The target is a YokE-like PH domain-containing protein from Paenibacillaceae.

Target sequence: MLFIHKKLIRKLTTPYIEANTQICYAQSQSFASYSSKTILLLNHDKLIILFLNFFSSKVIHTLEIPVTDLQEQNYNTGSLLDALWSFQSNGQRWRFRIIKKILPLGTMQQDFLDFLQHHIIR

Starting minibinder sequence: SREEEIRRLTIQILSLGKNLGFVARDIAIAQAMGGLSEEERRMLRESEEAFREYFAYHQSLVARLARLRN

The predicted pose of the binder on its target:
């Protein structure tokens, strides 16, 4: 990934931000993904996936999935550096690799993972 | 404590090293690309500068850890 910083994330996410939304940068490992570079926006109600171009400079596609549609979730934090999150939605399996610490982003990645673990993974 | 600093520093070194590896790969890919826009060239240049700064910082963390273990 080219260096991602908070200003870029804010620019890309502003049109999609809602109250109490958690944000992370993630790598999509799904075969049907529009790109491997993504930003995930998550609250209690929905997941929004922003698919980014290689330079992470613009959003090339968006997908919105209600949290109630996240089926057969699998969440693995056993790696020291990464978390893996997968689920089934609308006949498609999604898998994301989420780096636990990205220095320019401060606590953003960990805050997302904490929210995911405590409020979304049941 | 010295033990807690060693633990925290080890995790920081590993995390930064992995992120630098991903950045280095993307920089190499971008450098091999043709037809980059002006904005894309600027982002590549900024990434190269940031890589050098964080690489130097990574080296300083490794040196600090070595001193703590002696």
């Amino acid at each position: 990934m080219l260096f991602i910083h908070k200003k870029l994330i804010r620019k890309l996410t502003t049109p999609y931000i809602e109250a109490n939304t958690q944000i992370c940068y993630a790598q999509s490992q799904s075969f049907a993904s529009y790109s491997s570079k993504t930003i995930l926006l998550l609250n209690h109600d929905k997941l929004i996936i922003l698919f980014l171009n290689f330079f992470s400079s613009k959003v090339i596609h968006t997908l919105e999935i209600p949290v109630t549609d996240l089926q057969e979730q699998n969440y693995n934090t056993g790696s020291l550096l990464d978390a893996l999150w997968s689920f089934q939605s609308n006949g498609q399996r999604w898998r994301f690799r989420i780096i636990k610490k990205i220095l320019p982003l401060g606590t953003m990645q960990q805050d997302f993972l904490d929210f995911l673990q405590h409020h979304i993974i049941r | 404590s010295r033990e807690e600093e060693i633990r925290r520093l080890t995790i920081q070194i590993l995390s930064l090293g992995k992120n630098l590896g991903f950045v280095a790969r993307d920089i190499a890919i971008a450098q091999a690309m043709g037809g980059l826009s002006e904005e894309e060239r600027r982002m590549l240049r900024e990434s190269e500068e940031a890589f050098r700064e964080y690489f130097a910082y990574h080296q300083s963390l490794v040196a600090r850890l070595a001193r703590l273990r002696n």

All structures here are computed models, and the binding outcomes drawn from them are predictions, not measurements.

## Mutant 1: Asn19→Trp

Computationally, the binder carrying Asn19→Trp in helix 1 binds far more favorably than the starting design. Asparagine hydrogen-bonds to the backbone of target Lys101. Tryptophan gives that up and lies against target Met1, Phe3, Ile102 and Pro104, while binder Tyr54 also reaches Pro104. Covering this nonpolar patch with a broad ring probably outweighs the lost bond. This mutant becomes the parent.

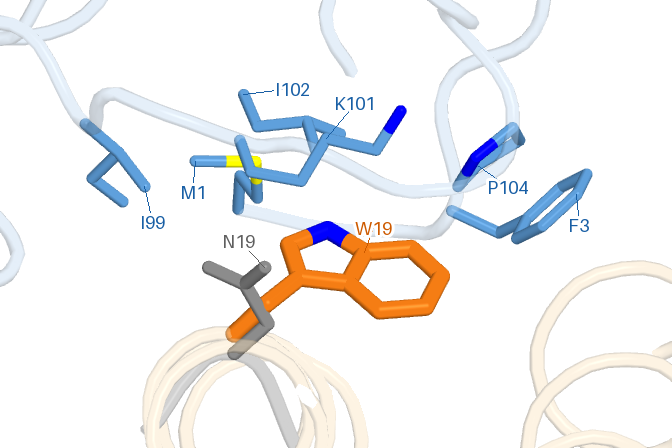
Asn19→Trp, with the old side chain in gray, the new one in orange, and target Met1, Phe3, Ile99, Lys101, Ile102 and Pro104 in blue. In every panel, a dashed line is a polar contact in that particular model; the description keeps to bonds found in a majority of the models.

## Mutant 2: Ser15→Gln

The modeled complex suggests that Ser15→Gln in helix 1 tightens binding relative to the parent. Serine hydrogen-bonds to the backbone of target Lys101, whereas glutamine rests against Lys101 and bonds to the backbone of target Leu80. Its extra length plausibly lets it bridge these loops. Among other shifts, binder Trp19 gains target Leu103 and binder Leu14 leaves target Leu81. Gln15 is carried forward.

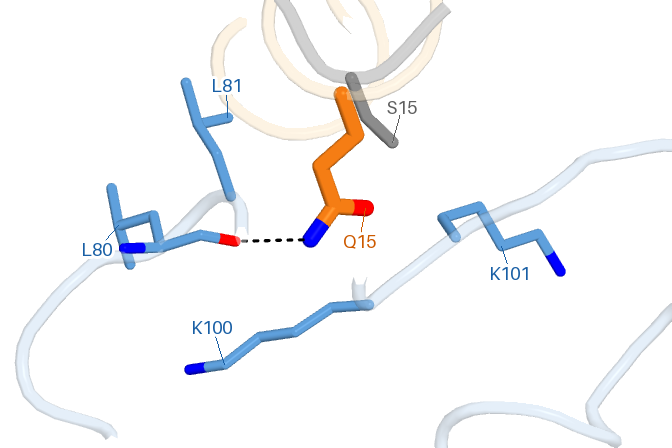
Ser15→Gln beside target Leu80, Leu81, Lys100 and Lys101.

## Mutant 3: Trp19→Leu/Ala50→Asp

Introducing Trp19→Leu/Ala50→Asp decreases predicted affinity. Leucine keeps target Phe3 and Ile102 but no longer reaches Met1, Leu103 or Pro104, and binder Gln15 loses its backbone bond. In helix 2, Asp50 touches target Phe3 as alanine does and adds a hydrogen bond to target His5. Reduced nonpolar coverage may explain the loss, though the replacements are not separated. The parent stays.

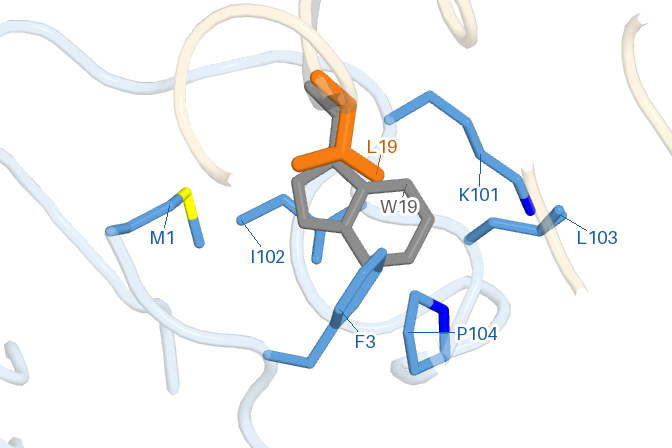
Trp19→Leu with target Met1, Phe3, Ile102, Leu103 and Pro104.

## Mutant 4: Asn70→Gln

Summary for Asn70→Gln: a neutral change in predicted binding. Neither amide makes a lasting contact with the target from the binder's C-terminal position, which likely explains the indifference. The parent keeps Asn70.

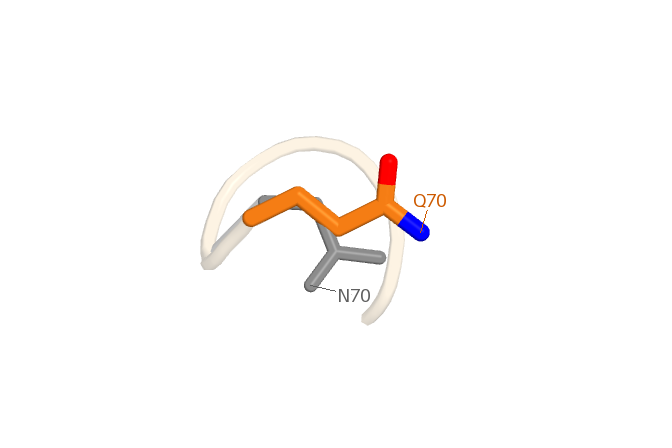
Asn70→Gln, with no target residue near enough to draw.

## Mutant 5: Asp26→Ser/Ile29→Phe

The Asp26→Ser/Ile29→Phe mutant's affinity is predicted to sink far below the parent's. In helix 1, Asp26 forms a salt bridge with target Lys37, hydrogen-bonds to the backbone of target Met1, and sits against Met1, Leu2 and Phe54. Serine retains only Leu2. Binder Phe29 meets target Phe54 as isoleucine does. Serine may fill its site too sparsely, but a cost from the bulkier Phe29 cannot be excluded. Neither is kept.

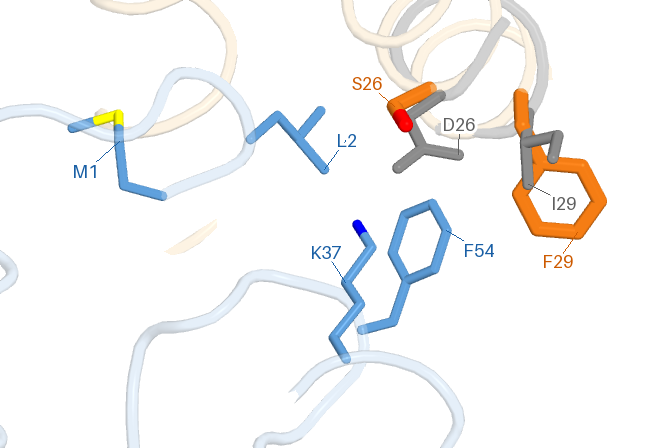
Asp26→Ser/Ile29→Phe near target Met1, Leu2, Lys37 and Phe54.

## Mutant 6: Trp19→Gln

In the computation, the binder with Trp19→Gln binds much less favorably than the parent. Of the target patch under tryptophan, glutamine touches only Ile102, and binder Gln15 loses its bond to target Leu80. A narrow polar side chain seems a poor substitute for the indole ring here. Trp19 stays.

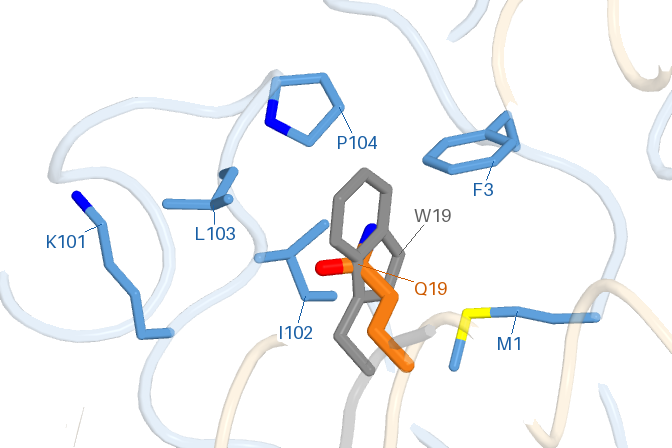
Trp19→Gln among target Met1, Phe3, Ile102, Leu103 and Pro104.

## Mutant 7: Gln15→Lys/Ala50→Tyr

Modeling suggests that Gln15→Lys/Ala50→Tyr greatly loosens binding. Lysine lies along target Leu80, Leu81 and Lys101 without glutamine's backbone hydrogen bond, while tyrosine keeps alanine's contact with target Phe3. The missing bond, or a positive charge placed near Lys101, could be responsible, but neither replacement is tested alone. The parent is unchanged.

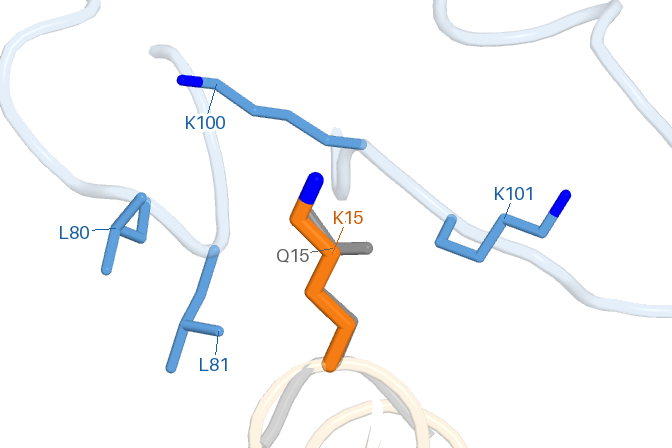
Gln15→Lys beside target Leu80, Leu81, Lys100 and Lys101.

## Mutant 8: Glu40→Phe

Introducing Glu40→Phe into helix 2 sharply decreases predicted affinity. Both side chains rest on target Phe55, and the mutant even adds contacts, including binder Val23 and Phe51 with target Phe3. The contacts do not explain this loss. Glu40 is retained.

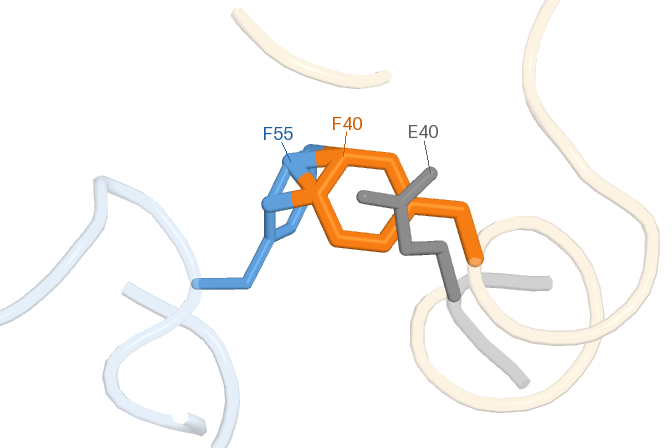
Glu40→Phe next to target Phe55.

## Mutant 9: Lys18→Tyr/Phe22→His

Summary for Lys18→Tyr/Phe22→His, both in helix 1: a predicted improvement. Lysine touches target Leu81 and forms a salt bridge with Asp82, but sits near the positive target Arg97. Tyrosine hydrogen-bonds to Asp82 and lies across target Leu81, Asp82 and Ile99. Histidine keeps phenylalanine's contact with Ile99, trading a backbone-to-backbone bond with target Met1 for a hydrogen bond to target Gln27.

Relief of charge repulsion, wider packing and the new polar partner may all contribute, so neither replacement takes sole credit. Both enter the parent.

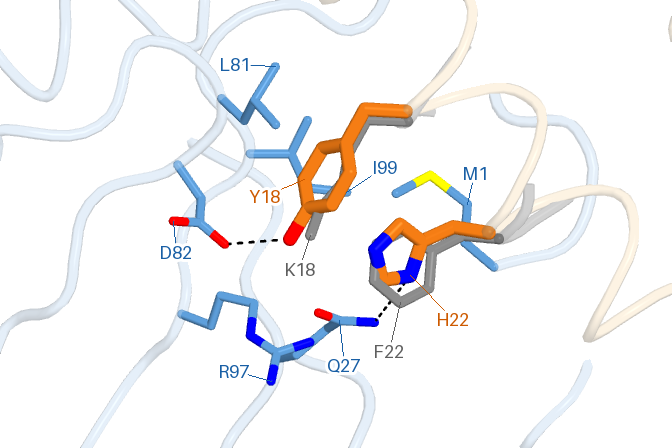
Lys18→Tyr/Phe22→His with target Met1, Gln27, Leu81, Asp82, Arg97 and Ile99.

## Mutant 10: Trp19→Gln/Ala30→Tyr

The expected affinity of Trp19→Gln/Ala30→Tyr falls far below that of the new parent. Glutamine bonds to the backbone of target Leu103 but packs only against Ile102. In helix 1, Tyr30 adds target Leu2 to alanine's contact with Phe55. Binder Gln15 and His22 lose their hydrogen bonds. The additions apparently cannot offset these losses and the missing indole. Both replacements are dropped.

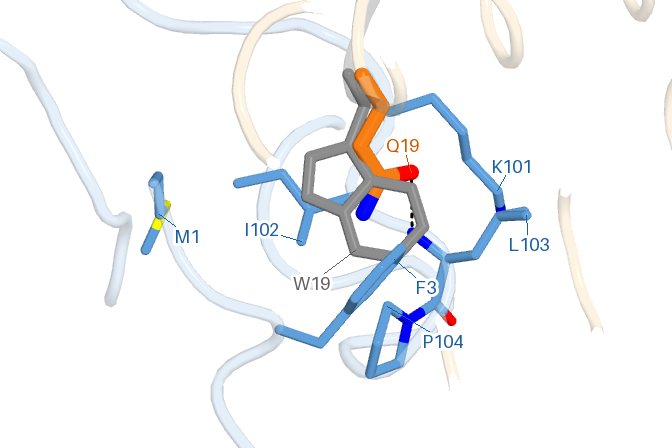
Trp19→Gln near target Met1, Phe3, Ile102, Leu103 and Pro104.

## Mutant 11: Asp26→Leu/Tyr54→His

Computationally, the binder carrying Asp26→Leu/Tyr54→His binds comparably to the parent. Leucine loses aspartate's salt bridge and backbone bond but stays against target Leu2 and Phe54. In helix 2, His54 keeps target Phe3 and releases Leu103. Binder Tyr18 and His22 gain hydrogen bonds to target Arg97 and Tyr25, respectively, which may compensate. The salt bridge thus appears dispensable in this combination. The parent stays.

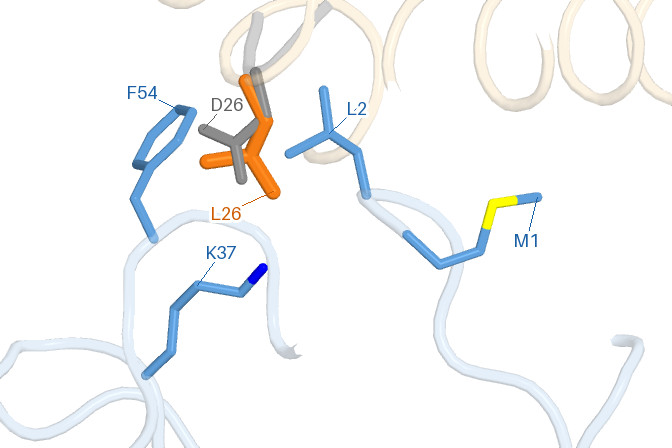
Asp26→Leu beside target Met1, Leu2, Lys37 and Phe54.

## Mutant 12: Trp19→Asp

The modeled complex indicates that Trp19→Asp loosens binding by a wide margin. Aspartate retains only target Ile102 from tryptophan's patch, and hydrogen bonds rearrange along helix 1. A short, charged side chain probably leaves the nonpolar surface uncovered and is costly to strip of water. The replacement is not kept.

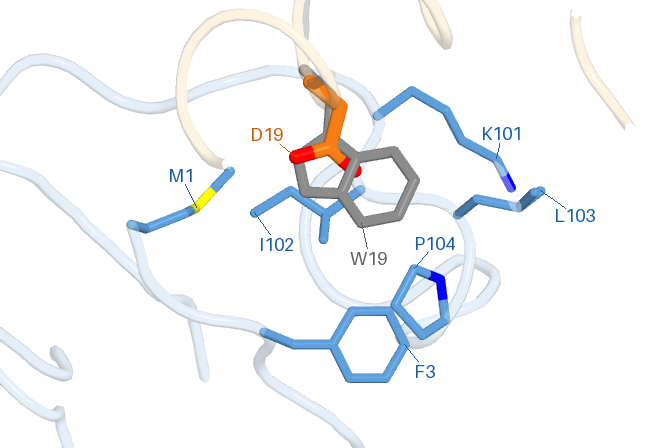
Trp19→Asp among target Met1, Phe3, Ile102, Leu103 and Pro104.

## Mutant 13: Ile27→Val

Introducing Ile27→Val into helix 1 leaves predicted affinity essentially unchanged. Either side chain only grazes target Leu2, so shortening it presumably removes little from the interface. The parent keeps Ile27.

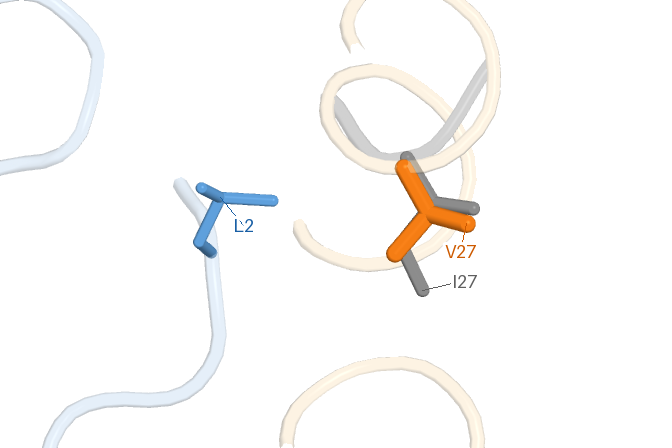
Ile27→Val near target Leu2.

## Mutant 14: Trp19→Gln

Summary for Trp19→Gln alone on the current parent: a predicted setback. Glutamine touches target Met1 and Ile102 and bonds to the Leu103 backbone, but lacks tryptophan's packing against Phe3, Leu103 and Pro104. Lost nonpolar coverage is again the likely cause. The drop is milder than in mutant 10, hinting that Tyr30 adds a cost there. Trp19 remains.

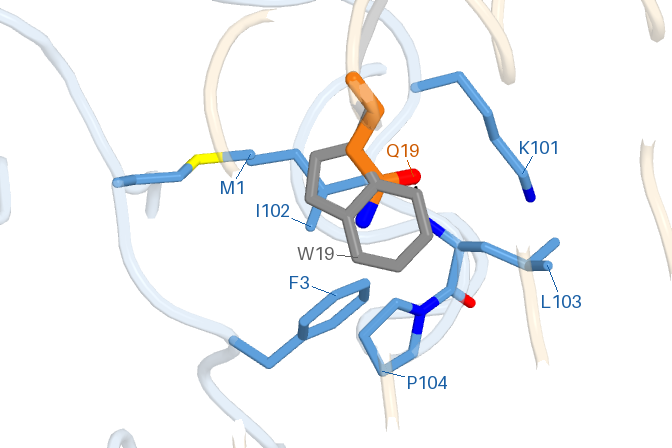
Trp19→Gln with target Met1, Phe3, Ile102, Leu103 and Pro104.

## Mutant 15: Tyr18→His

The Tyr18→His mutant's computed affinity stays about level with the parent's. Histidine reproduces tyrosine's packing against target Leu81, Asp82 and Ile99, along with its hydrogen bond to Asp82. Either ring seems able to combine a flat face with a hydrogen-bond donor. Tyr18 is retained.

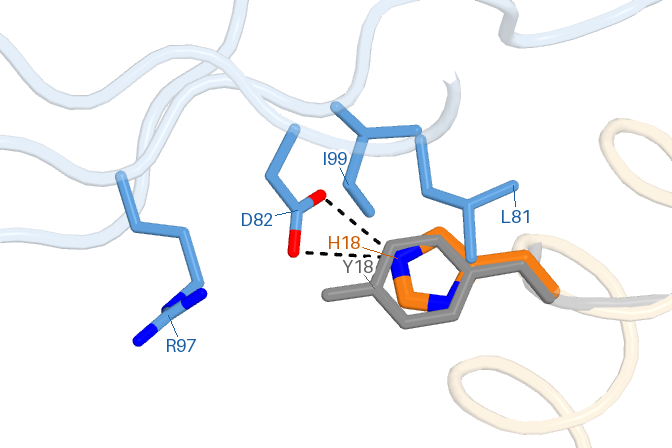
Tyr18→His beside target Leu81, Asp82, Arg97 and Ile99.

## Mutant 16: Ala50→Trp

In the computation, the binder with Ala50→Trp binds about as well as the parent. Tryptophan, like alanine, contacts only target Phe3, so the position appears to accept bulk without profiting from it. Size alone at position 50 is therefore an unlikely explanation for mutant 7. Ala50 stays.

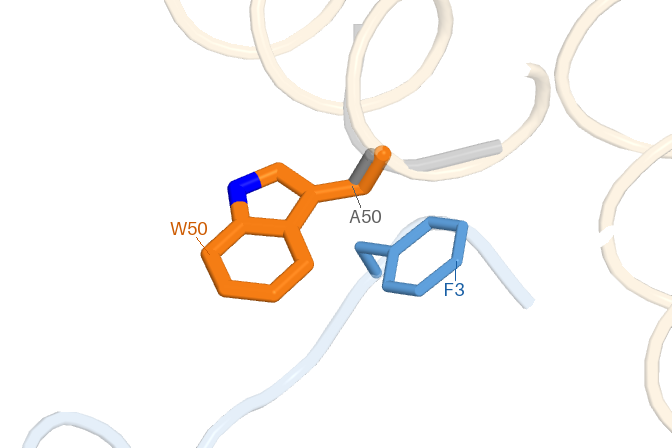
Ala50→Trp next to target Phe3.

## Mutant 17: Trp19→Arg/Asp26→Leu

Modeling suggests that Trp19→Arg/Asp26→Leu makes binding far looser than in the parent. Arginine merely brushes target residues such as Phe3 and Ile102, where tryptophan packs closely. Leucine meets target Leu2, Lys37 and Phe54 without aspartate's polar bonds. Since Leu26 is tolerated in mutant 11, arginine is the likelier cause, though it is not isolated. Neither is carried forward.

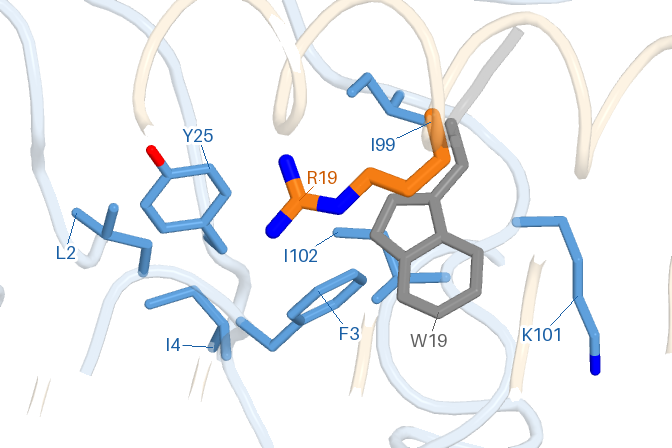
Trp19→Arg among target Leu2, Phe3, Ile4, Tyr25, Ile99 and Ile102.

## Mutant 18: Tyr54→Asp

Introducing Tyr54→Asp decreases predicted affinity. Tyrosine spans target Phe3 and Leu103, while aspartate keeps only Leu103. Binder Trp19 and Ala50 also lose Phe3. A ring at position 54 may hold this cluster together, consistent with His54 retaining Phe3 in mutant 11. The parent keeps Tyr54.

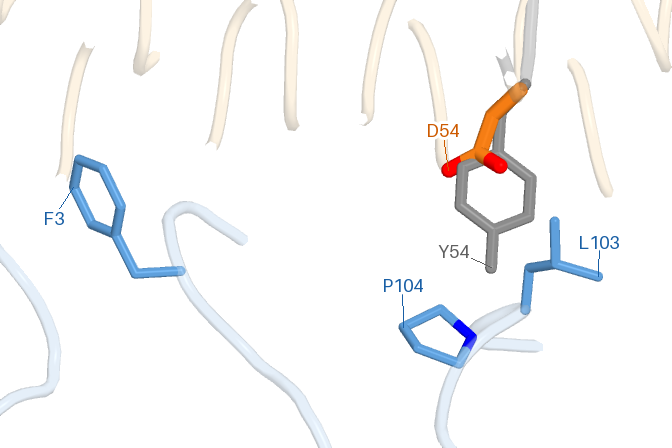
Tyr54→Asp with target Phe3, Leu103 and Pro104.

## Mutant 19: Tyr18→Gln/Asp26→Thr

The affinity of Tyr18→Gln/Asp26→Thr is expected to sink far below the parent's. Glutamine preserves the hydrogen bond to target Asp82 but no longer packs against it. Threonine keeps target Leu2 and Phe54 while losing Met1 and Lys37. The tolerated Leu26 of mutant 11 does the same, so those losses alone do not explain the drop. Looser seating of helix 1 may contribute, as binder Gln15, Trp19 and His22 lose their links to target Leu80, Leu103 and Ile99, respectively. The parent stands.

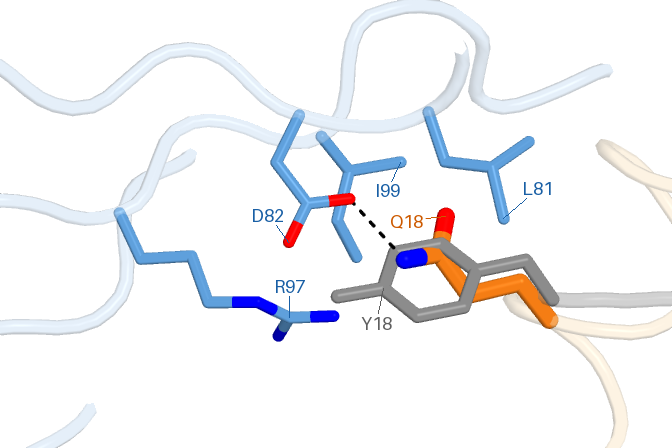
Tyr18→Gln beside target Leu81, Asp82, Arg97 and Ile99.

## Final design

The best design overall is mutant 9, which carries Ser15→Gln/Lys18→Tyr/Asn19→Trp/Phe22→His. It is predicted to bind far better than the start, and its interface is modeled with confidence.

Final sequence: SREEEIRRLTIQILQLGYWLGHVARDIAIAQAMGGLSEEERRMLRESEEAFREYFAYHQSLVARLARLRN

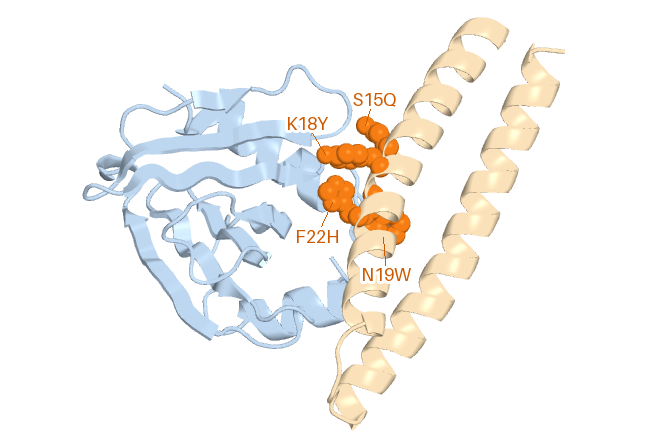
The final complex, with the target in pale blue, the binder in pale orange and the side chains that differ from the start as orange spheres.

## What the predictions favor

The clearest preference is for tryptophan at binder position 19, covering target Met1, Phe3, Ile102, Leu103 and Pro104. Every mutant that puts a smaller, polar or charged residue in its place fares worse. Glutamine is favored at binder position 15, where it reaches the backbone of target Leu80. Binder position 18 suits a hydrogen-bonding ring, tyrosine or histidine, facing target Asp82, in combination with binder His22 facing target Gln27.

Binder Asp26 ties the target's N-terminus to its Lys37. Leucine can stand in there in one pairing, whereas the pairs containing serine or threonine fare badly. A ring at binder position 54 appears to support packing around target Phe3. Binder Ile29, Ala30, Met33, Leu36, Glu40 and Met43 together cover target Phe54 and Phe55, though most are not varied alone.

The predictions argue against aspartate at binder position 54 and against adding aromatic bulk indiscriminately: phenylalanine at 40 is strongly disfavored, and tryptophan at 50 gains nothing. Conservative replacements at the binder's peripheral positions 27 and 70 leave predicted binding about the same.